Engineer: Which surface does the binder cover on this target, a bacterial protein with an alpha/beta hydrolase fold?

The target sequence, possibly a single domain, is: MIPEIKSLKFPKSNIISINGIELEVFEAGKENIGNPIVLCHGFPEHAFSWHYQILALAKAGYHVIVPNQRGYGNSSRPKEVTAYDITHLTDDLVAILQLIT

The starting minibinder, 87 residues long, is: QKKKKKKRRRYRNIFMIRVGGRPFYLIFQSVVEVDEDEEDEEEEEEIYREAMRIIRNMRKLNLNVTMVGSAKSDEDLREKLEEFPSQ

Predicted starting complex, target first:
């Protein structure tokens, strides 16, 4: 019995540089022709909170992108409280969309 | 018997952004804390306000964004996504 088989379900991450920070991003269905979906975790969660959806959506034909937002996982952690307002979070999502288009 | 308790409700707001005429979907997950005896209308108002904040910020960035739904459970999310075209 090979226990590693069940651990192969979650996709690999990559680091992207956007908006002066680095974000850890998980991807599935990159070769799909379907529309992209970006899954944004909430506070205080992580990208892994989407593990139940990421592979199912990729199987449905979507290109699925799941970032760890600033302050989470292996993403950058700027010190200023204002670096975490909604404007910065949405700017990060826009930058992700621009990279995948 | 006991005093009023709070519960955490996870919800997802689903947005569509068109770039070059092609739809991109953004699903933003949030948590709201509500009293257990609170009416659903108050919860839905908070969900709507959060969605409007996101839309306003996206439009400041010149994105063609619309809210296309919301979901309160994994099952609800799956059902809503099945309604959207994959291409």

Analyst: It covers the edge of a target strand, Pro36 to Cys40, and the surfaces on either side. The binder's second strand pairs with that edge through backbone hydrogen bonds. Its first helix lies against the target helix bearing Ile86, Leu93 and Val94, while its second reaches the target's Gln53 and Tyr62. All the structures and binding effects here are computed, not measured.

Engineer: Say we put V65I into the binder. Gain, loss, or no real change?

Analyst: A predicted gain, so this mutant becomes the incumbent, the design to build on and compare against. Position 65 is on the binder's third strand, and neither valine nor isoleucine keeps contact with the target. Elsewhere, binder Leu81 and Pro85 gain backbone hydrogen bonds to target Tyr62 and Asn35, while binder Arg10 loses its salt bridge to target Glu45. The extra methyl group may act indirectly, by adjusting the binder's own packing.

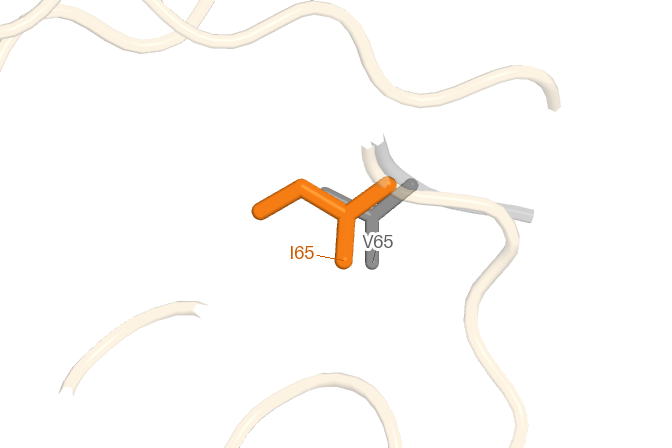
V65I, with the old side chain gray and the new one orange; target residues, blue in close-ups, are too distant to appear here. These views use one predicted model apiece and draw its polar contacts as dashes; some don't hold up in repeat predictions, and the text doesn't count them.

Engineer: Is R53E good or bad news for binding?

Analyst: Neither, by prediction, so Arg53 stays. In the binder's first helix, arginine only grazes target Ile86, whereas glutamate rests against it. Binder Arg10 regains its bridge to target Glu45 and binder Gln29 stops packing there, with no net benefit.

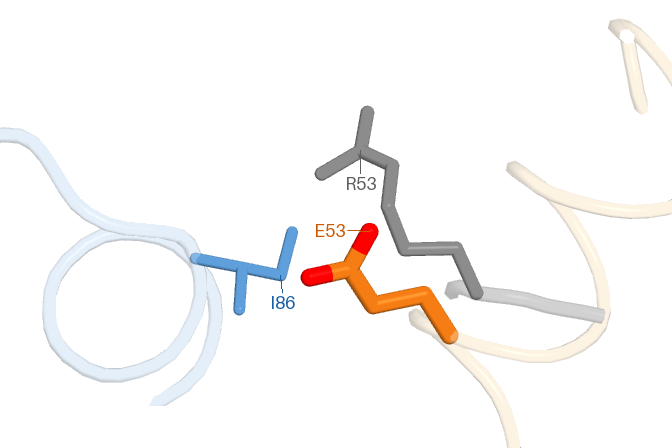
R53E beside target Ile86.

Engineer: Is Q87H likely to hurt the interaction?

Analyst: No, the modelled interaction stays about the same, and the change is left out. The binder's last residue merely brushes target Ile33, Gly34 and Asn35 as either glutamine or histidine, which probably leaves little to gain or lose.

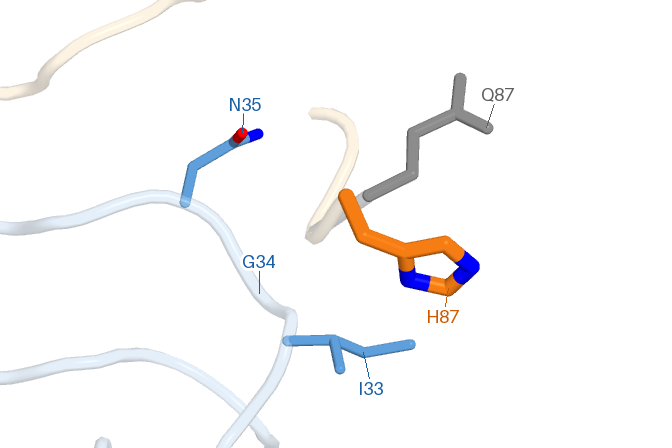
Q87H with target Ile33, Gly34 and Asn35.

Engineer: Would R12Y compromise the binder's hold?

Analyst: Unlikely; the predicted hold is much the same, and the incumbent stands. On the binder's first strand, both side chains lie against target Trp50, plausibly because each offers a flat face to its ring. Binder Gln29 also trades a hydrogen bond to target Glu45 for one to the backbone of target Gly42.

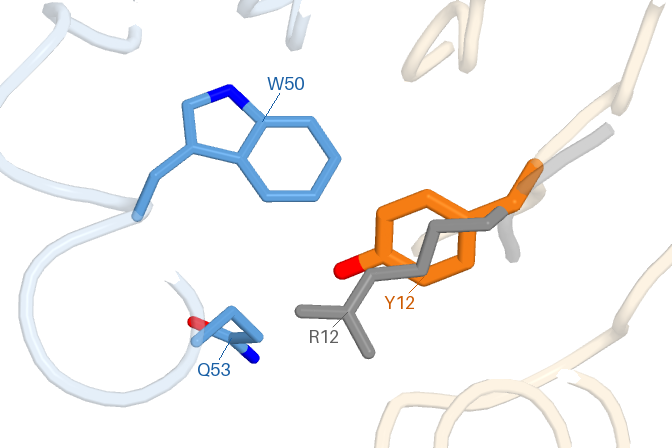
R12Y with target Trp50 and Gln53.

Engineer: True or false: V19N would outperform the incumbent.

Analyst: False, the two are predicted to tie, so Val19 remains. This position on the binder's first strand hardly reaches target Thr101 with either residue, which may be why a polar side chain does as well as a hydrophobic one.

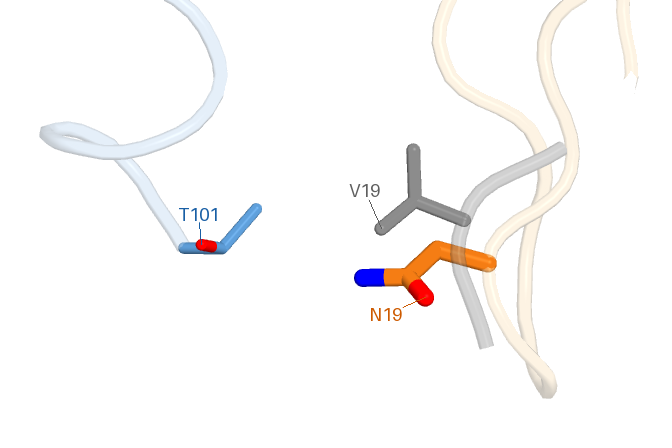
V19N near target Thr101.

Engineer: What's D74N likely to do to binding?

Analyst: Diminish it sharply, the prediction says, so Asp74 stays. From the binder's second helix, the aspartate hydrogen-bonds to target Gln53. Asparagine is similar in size, but removes the charge and replaces an accepting oxygen with a donor group. That could matter here, though the mutant cannot be placed reliably on the target, so its contacts are unknown.

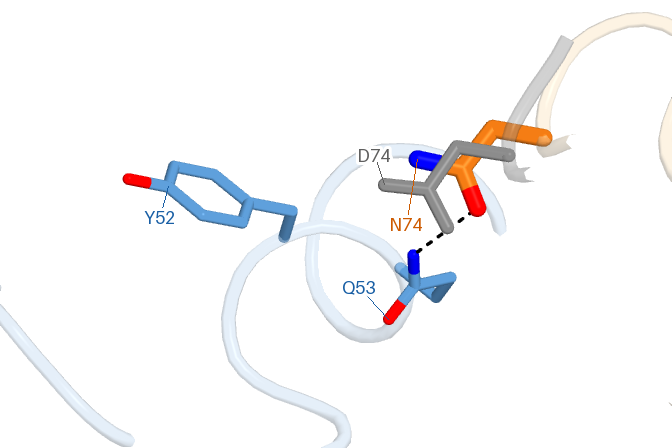
D74N with target Tyr52 and Gln53.

Engineer: Suppose we introduce F28L/P85E. Gain, loss, or no real change?

Analyst: A computed gain, and both changes join V65I in the incumbent. On the binder's pairing strand, Leu28 meets target Cys40 as phenylalanine does. In the second helix, Glu85 gives up proline's backbone hydrogen bond to target Asn35, but hydrogen-bonds to and leans on target Tyr62. Binder Tyr25 also settles against that tyrosine, and binder Arg10 and Val31 engage target Glu45, although binder Leu26 loses some packing. A carboxylate suits a tyrosine hydroxyl, but neither change appears alone, so the credit cannot be divided.

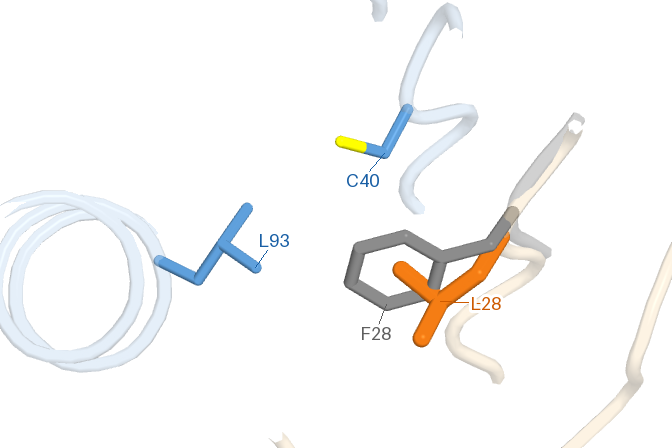
F28L with target Cys40 and Leu93.

Engineer: Would L26M/I27L be good or bad news?

Analyst: Bad news for predicted binding, and neither is kept. Both sit on the binder's pairing strand. Met26 retains the contact with target Val38 and adds Cys40. Leu27 preserves isoleucine's backbone bonds and its packing against target Ile37, Leu39 and Trp50. The losses lie farther off: binder Ile17 leaves target Leu97, and binder Arg53 and Ile54 leave target Ile86. The new shapes may disturb the surrounding fit, and either change could be responsible.

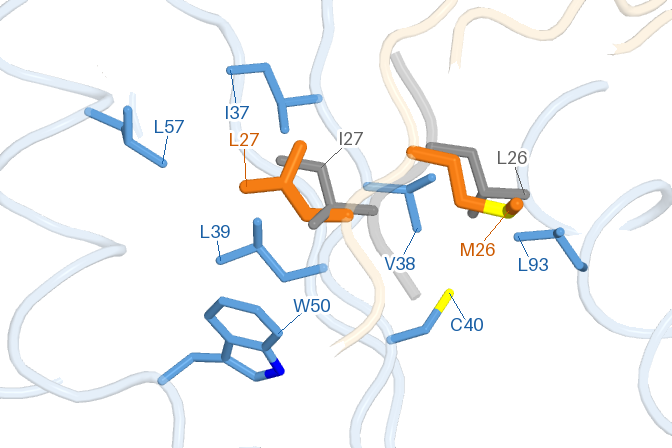
L26M/I27L among target Ile37, Val38, Leu39, Cys40 and Trp50.

Engineer: Should we expect L61K to hurt the interaction?

Analyst: No, the computed interaction is about level, so Leu61 stays. In the binder's first helix, leucine only skims target Asp91 and Val94. Lysine forms a salt bridge with the former and packs against the latter. The cost of taking those charges partly out of water may offset the new contacts.

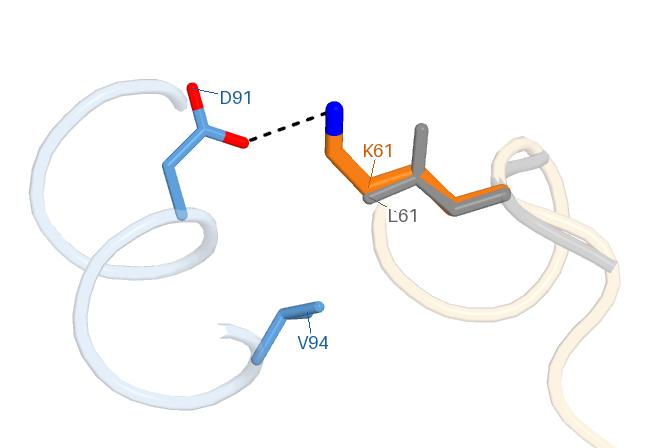
L61K with target Asp91 and Val94.

Engineer: Would V31I loosen the hold on the target?

Analyst: Unlikely; the modelled hold hardly moves, and Val31 is retained. Both branched side chains reach target Glu45 from the binder's pairing strand. Binder Leu26 picks up contact with target Leu93, to no evident advantage.

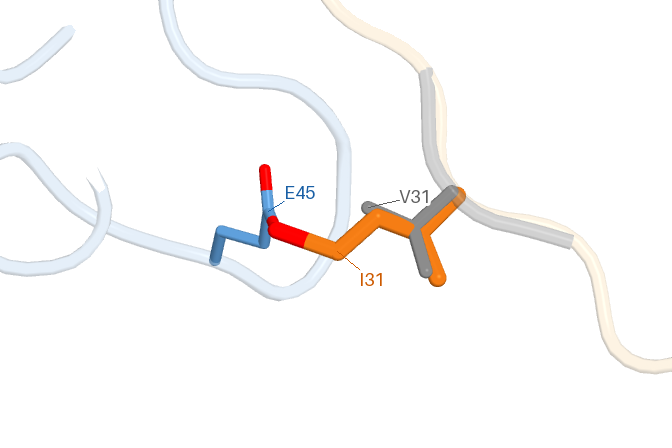
V31I beside target Glu45.

Engineer: True or false: P23M/I54L would beat the incumbent.

Analyst: False, it is predicted to underperform, and both are dropped. On the binder's pairing strand, Met23 touches target Asn35 as proline does. In the first helix, Leu54 keeps target Ile86 and adds Leu93. However, binder Arg53 loses target Ile86, and binder Glu85 loses its hydrogen bond to target Tyr62. Those losses may outweigh the addition, but cannot be pinned on either change.

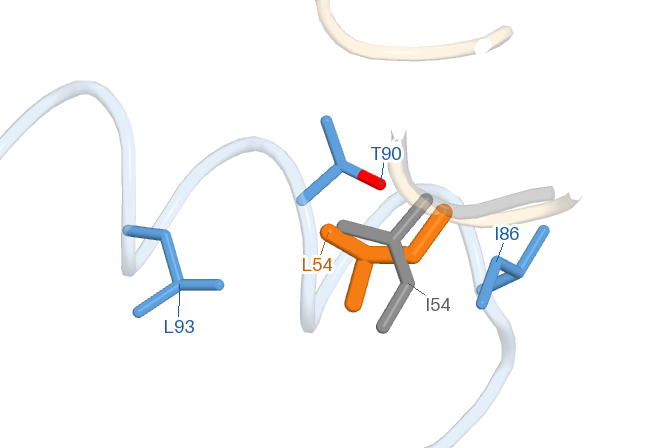
I54L with target Ile86, Thr90 and Leu93.

Engineer: What is Y25F likely to do?

Analyst: Greatly diminish predicted binding, so Tyr25 stays. Phenylalanine maintains the binder's strand pairing and its contacts with target Asn35 and Ile37, but no longer packs against target Tyr62. Binder Val31 also slips off target Glu45. Since only a hydroxyl is removed, that group may help seat the ring, though the contacts do not fully explain so large a drop.

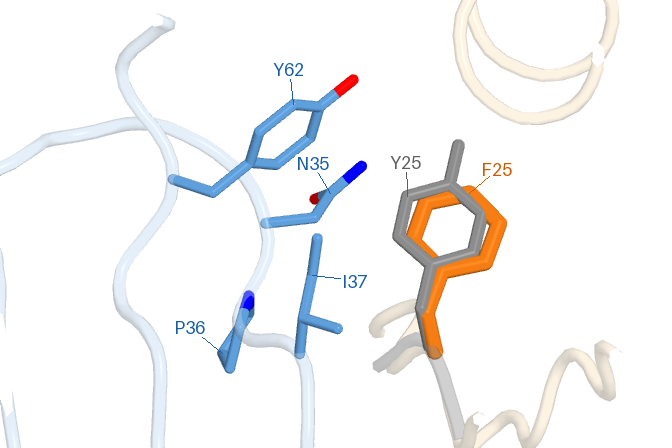
Y25F with target Asn35, Pro36, Ile37 and Tyr62.

Engineer: Say we make R10Y. Gain, loss, or no real change?

Analyst: A large predicted loss, and the incumbent stands. On the binder's first strand, Arg10 forms a salt bridge with target Glu45, which the uncharged tyrosine scarcely reaches. Hydrogen bonds from binder Gln29 to target Glu45 and from binder Glu85 to target Tyr62 also disappear, suggesting a disturbance beyond the charge pair.

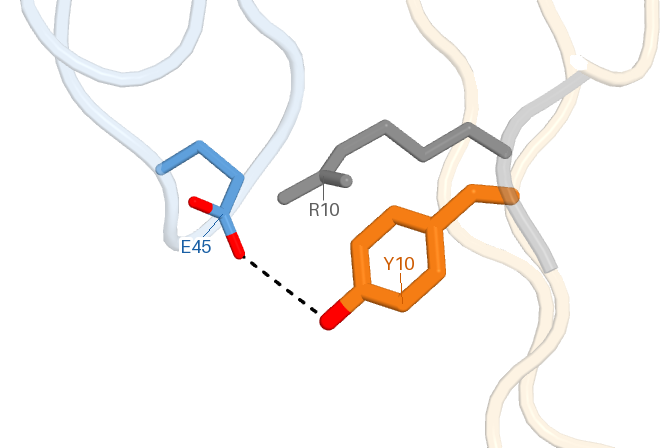
R10Y near target Glu45.

Engineer: Is F24I good or bad news for the binder?

Analyst: Good news for modelled binding, and it enters the incumbent. On the binder's pairing strand, isoleucine keeps phenylalanine's contacts with target Pro36, Leu97 and Ile100, while giving up Thr101. A compact, beta-branched residue favors strand geometry and may fit this hydrophobic patch more comfortably. That is an inference, since no new contact accounts for the gain.

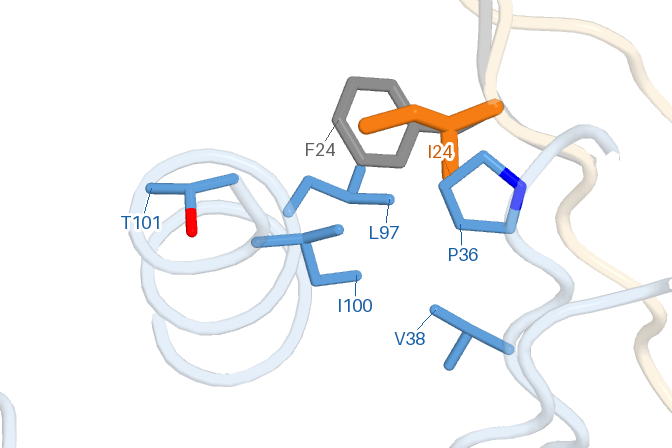
F24I among target Pro36, Val38, Leu97, Ile100 and Thr101.

Engineer: Is D74E likely to harm the interaction?

Analyst: Yes, the predicted harm is severe, so Asp74 remains. Glutamate rests against target Tyr52 and Gln53 but lacks aspartate's hydrogen bond to Gln53. Binder Tyr25 also loses target Tyr62. The charge is unchanged and the side chain is a carbon longer. Together with D74N, this suggests the site needs both a carboxylate and a short reach.

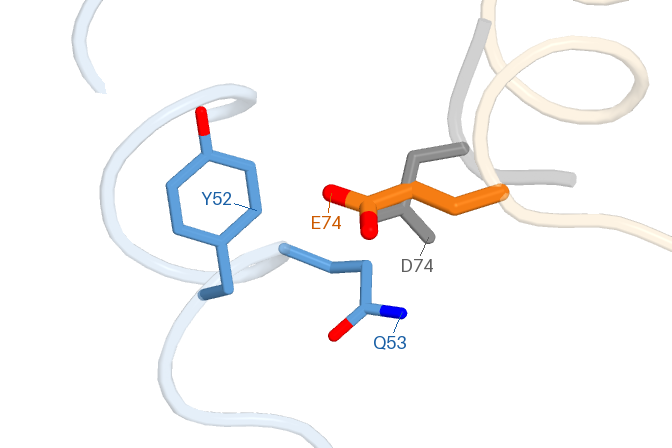
D74E with target Tyr52 and Gln53.

Engineer: Would R22Q compromise the hold?

Analyst: Unlikely; the expected hold is about the same, and Arg22 stays. Early in the binder's pairing strand, arginine makes only glancing contact with target Pro36, Ile100 and Thr101. Glutamine sits more steadily against Pro36 and Thr101, but that packing seems to add little.

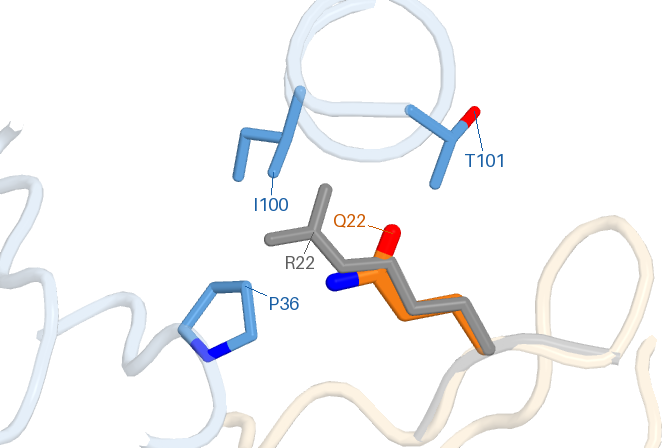
R22Q with target Pro36, Ile100 and Thr101.

Engineer: True or false: R10Q would bind better than the incumbent.

Analyst: False, it is computed to do far worse, so Arg10 is kept. Glutamine loses the salt bridge to target Glu45 and finds no lasting contact. Binder Tyr25, Ile27 and Gln29 also lose target Tyr62, Ile37 and Ser49, respectively. With R10Y, this points to a need for a long, positive side chain. Yet the bridge alone may not explain it, since V65I improves the prediction while losing that bridge.

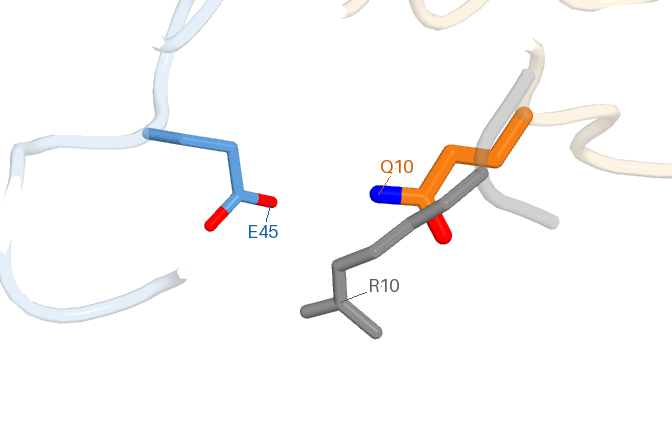
R10Q near target Glu45.

Engineer: Which design comes out best overall?

Analyst: The one carrying V65I/F28L/P85E/F24I. It is predicted to bind far better than the start, with a confidently modelled interface.

Its sequence is: QKKKKKKRRRYRNIFMIRVGGRPIYLILQSVVEVDEDEEDEEEEEEIYREAMRIIRNMRKLNLNITMVGSAKSDEDLREKLEEFESQ

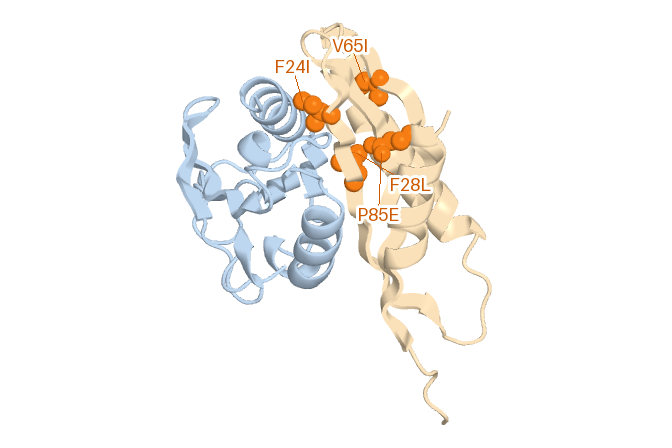
The final complex, with the target pale blue, the binder pale orange and the side chains that differ from the start as orange spheres.

Engineer: What does this target want from a binder?

Analyst: The predictions favor a strand paired along target Pro36 to Gly42, with a largely hydrophobic middle. That means compact binder Ile24 against target Pro36, Leu97 and Ile100, and binder Tyr25, hydroxyl included, beside target Tyr62. Binder Leu26 covers target Val38, and binder Ile27 covers target Ile37, Leu39 and Trp50. Alongside, binder Ile54 and Met58 supply nonpolar packing against the target helix bearing Ile86 and Leu93.

Around that core, they favor precisely matched polar groups: binder Arg10 facing target Glu45, and the short carboxylate of binder Asp74 facing target Gln53. The binder's Leu28 and Glu85 are supported only as a pair, and its Ile65 appears to help indirectly.

They argue against neutralizing binder Arg10, neutralizing or lengthening Asp74, removing the Tyr25 hydroxyl, and making L26M/I27L or P23M/I54L. The changes tried at binder positions 12, 19, 22, 31, 53, 61 and 87 are tolerated, but bring no predicted gain even where they add contacts.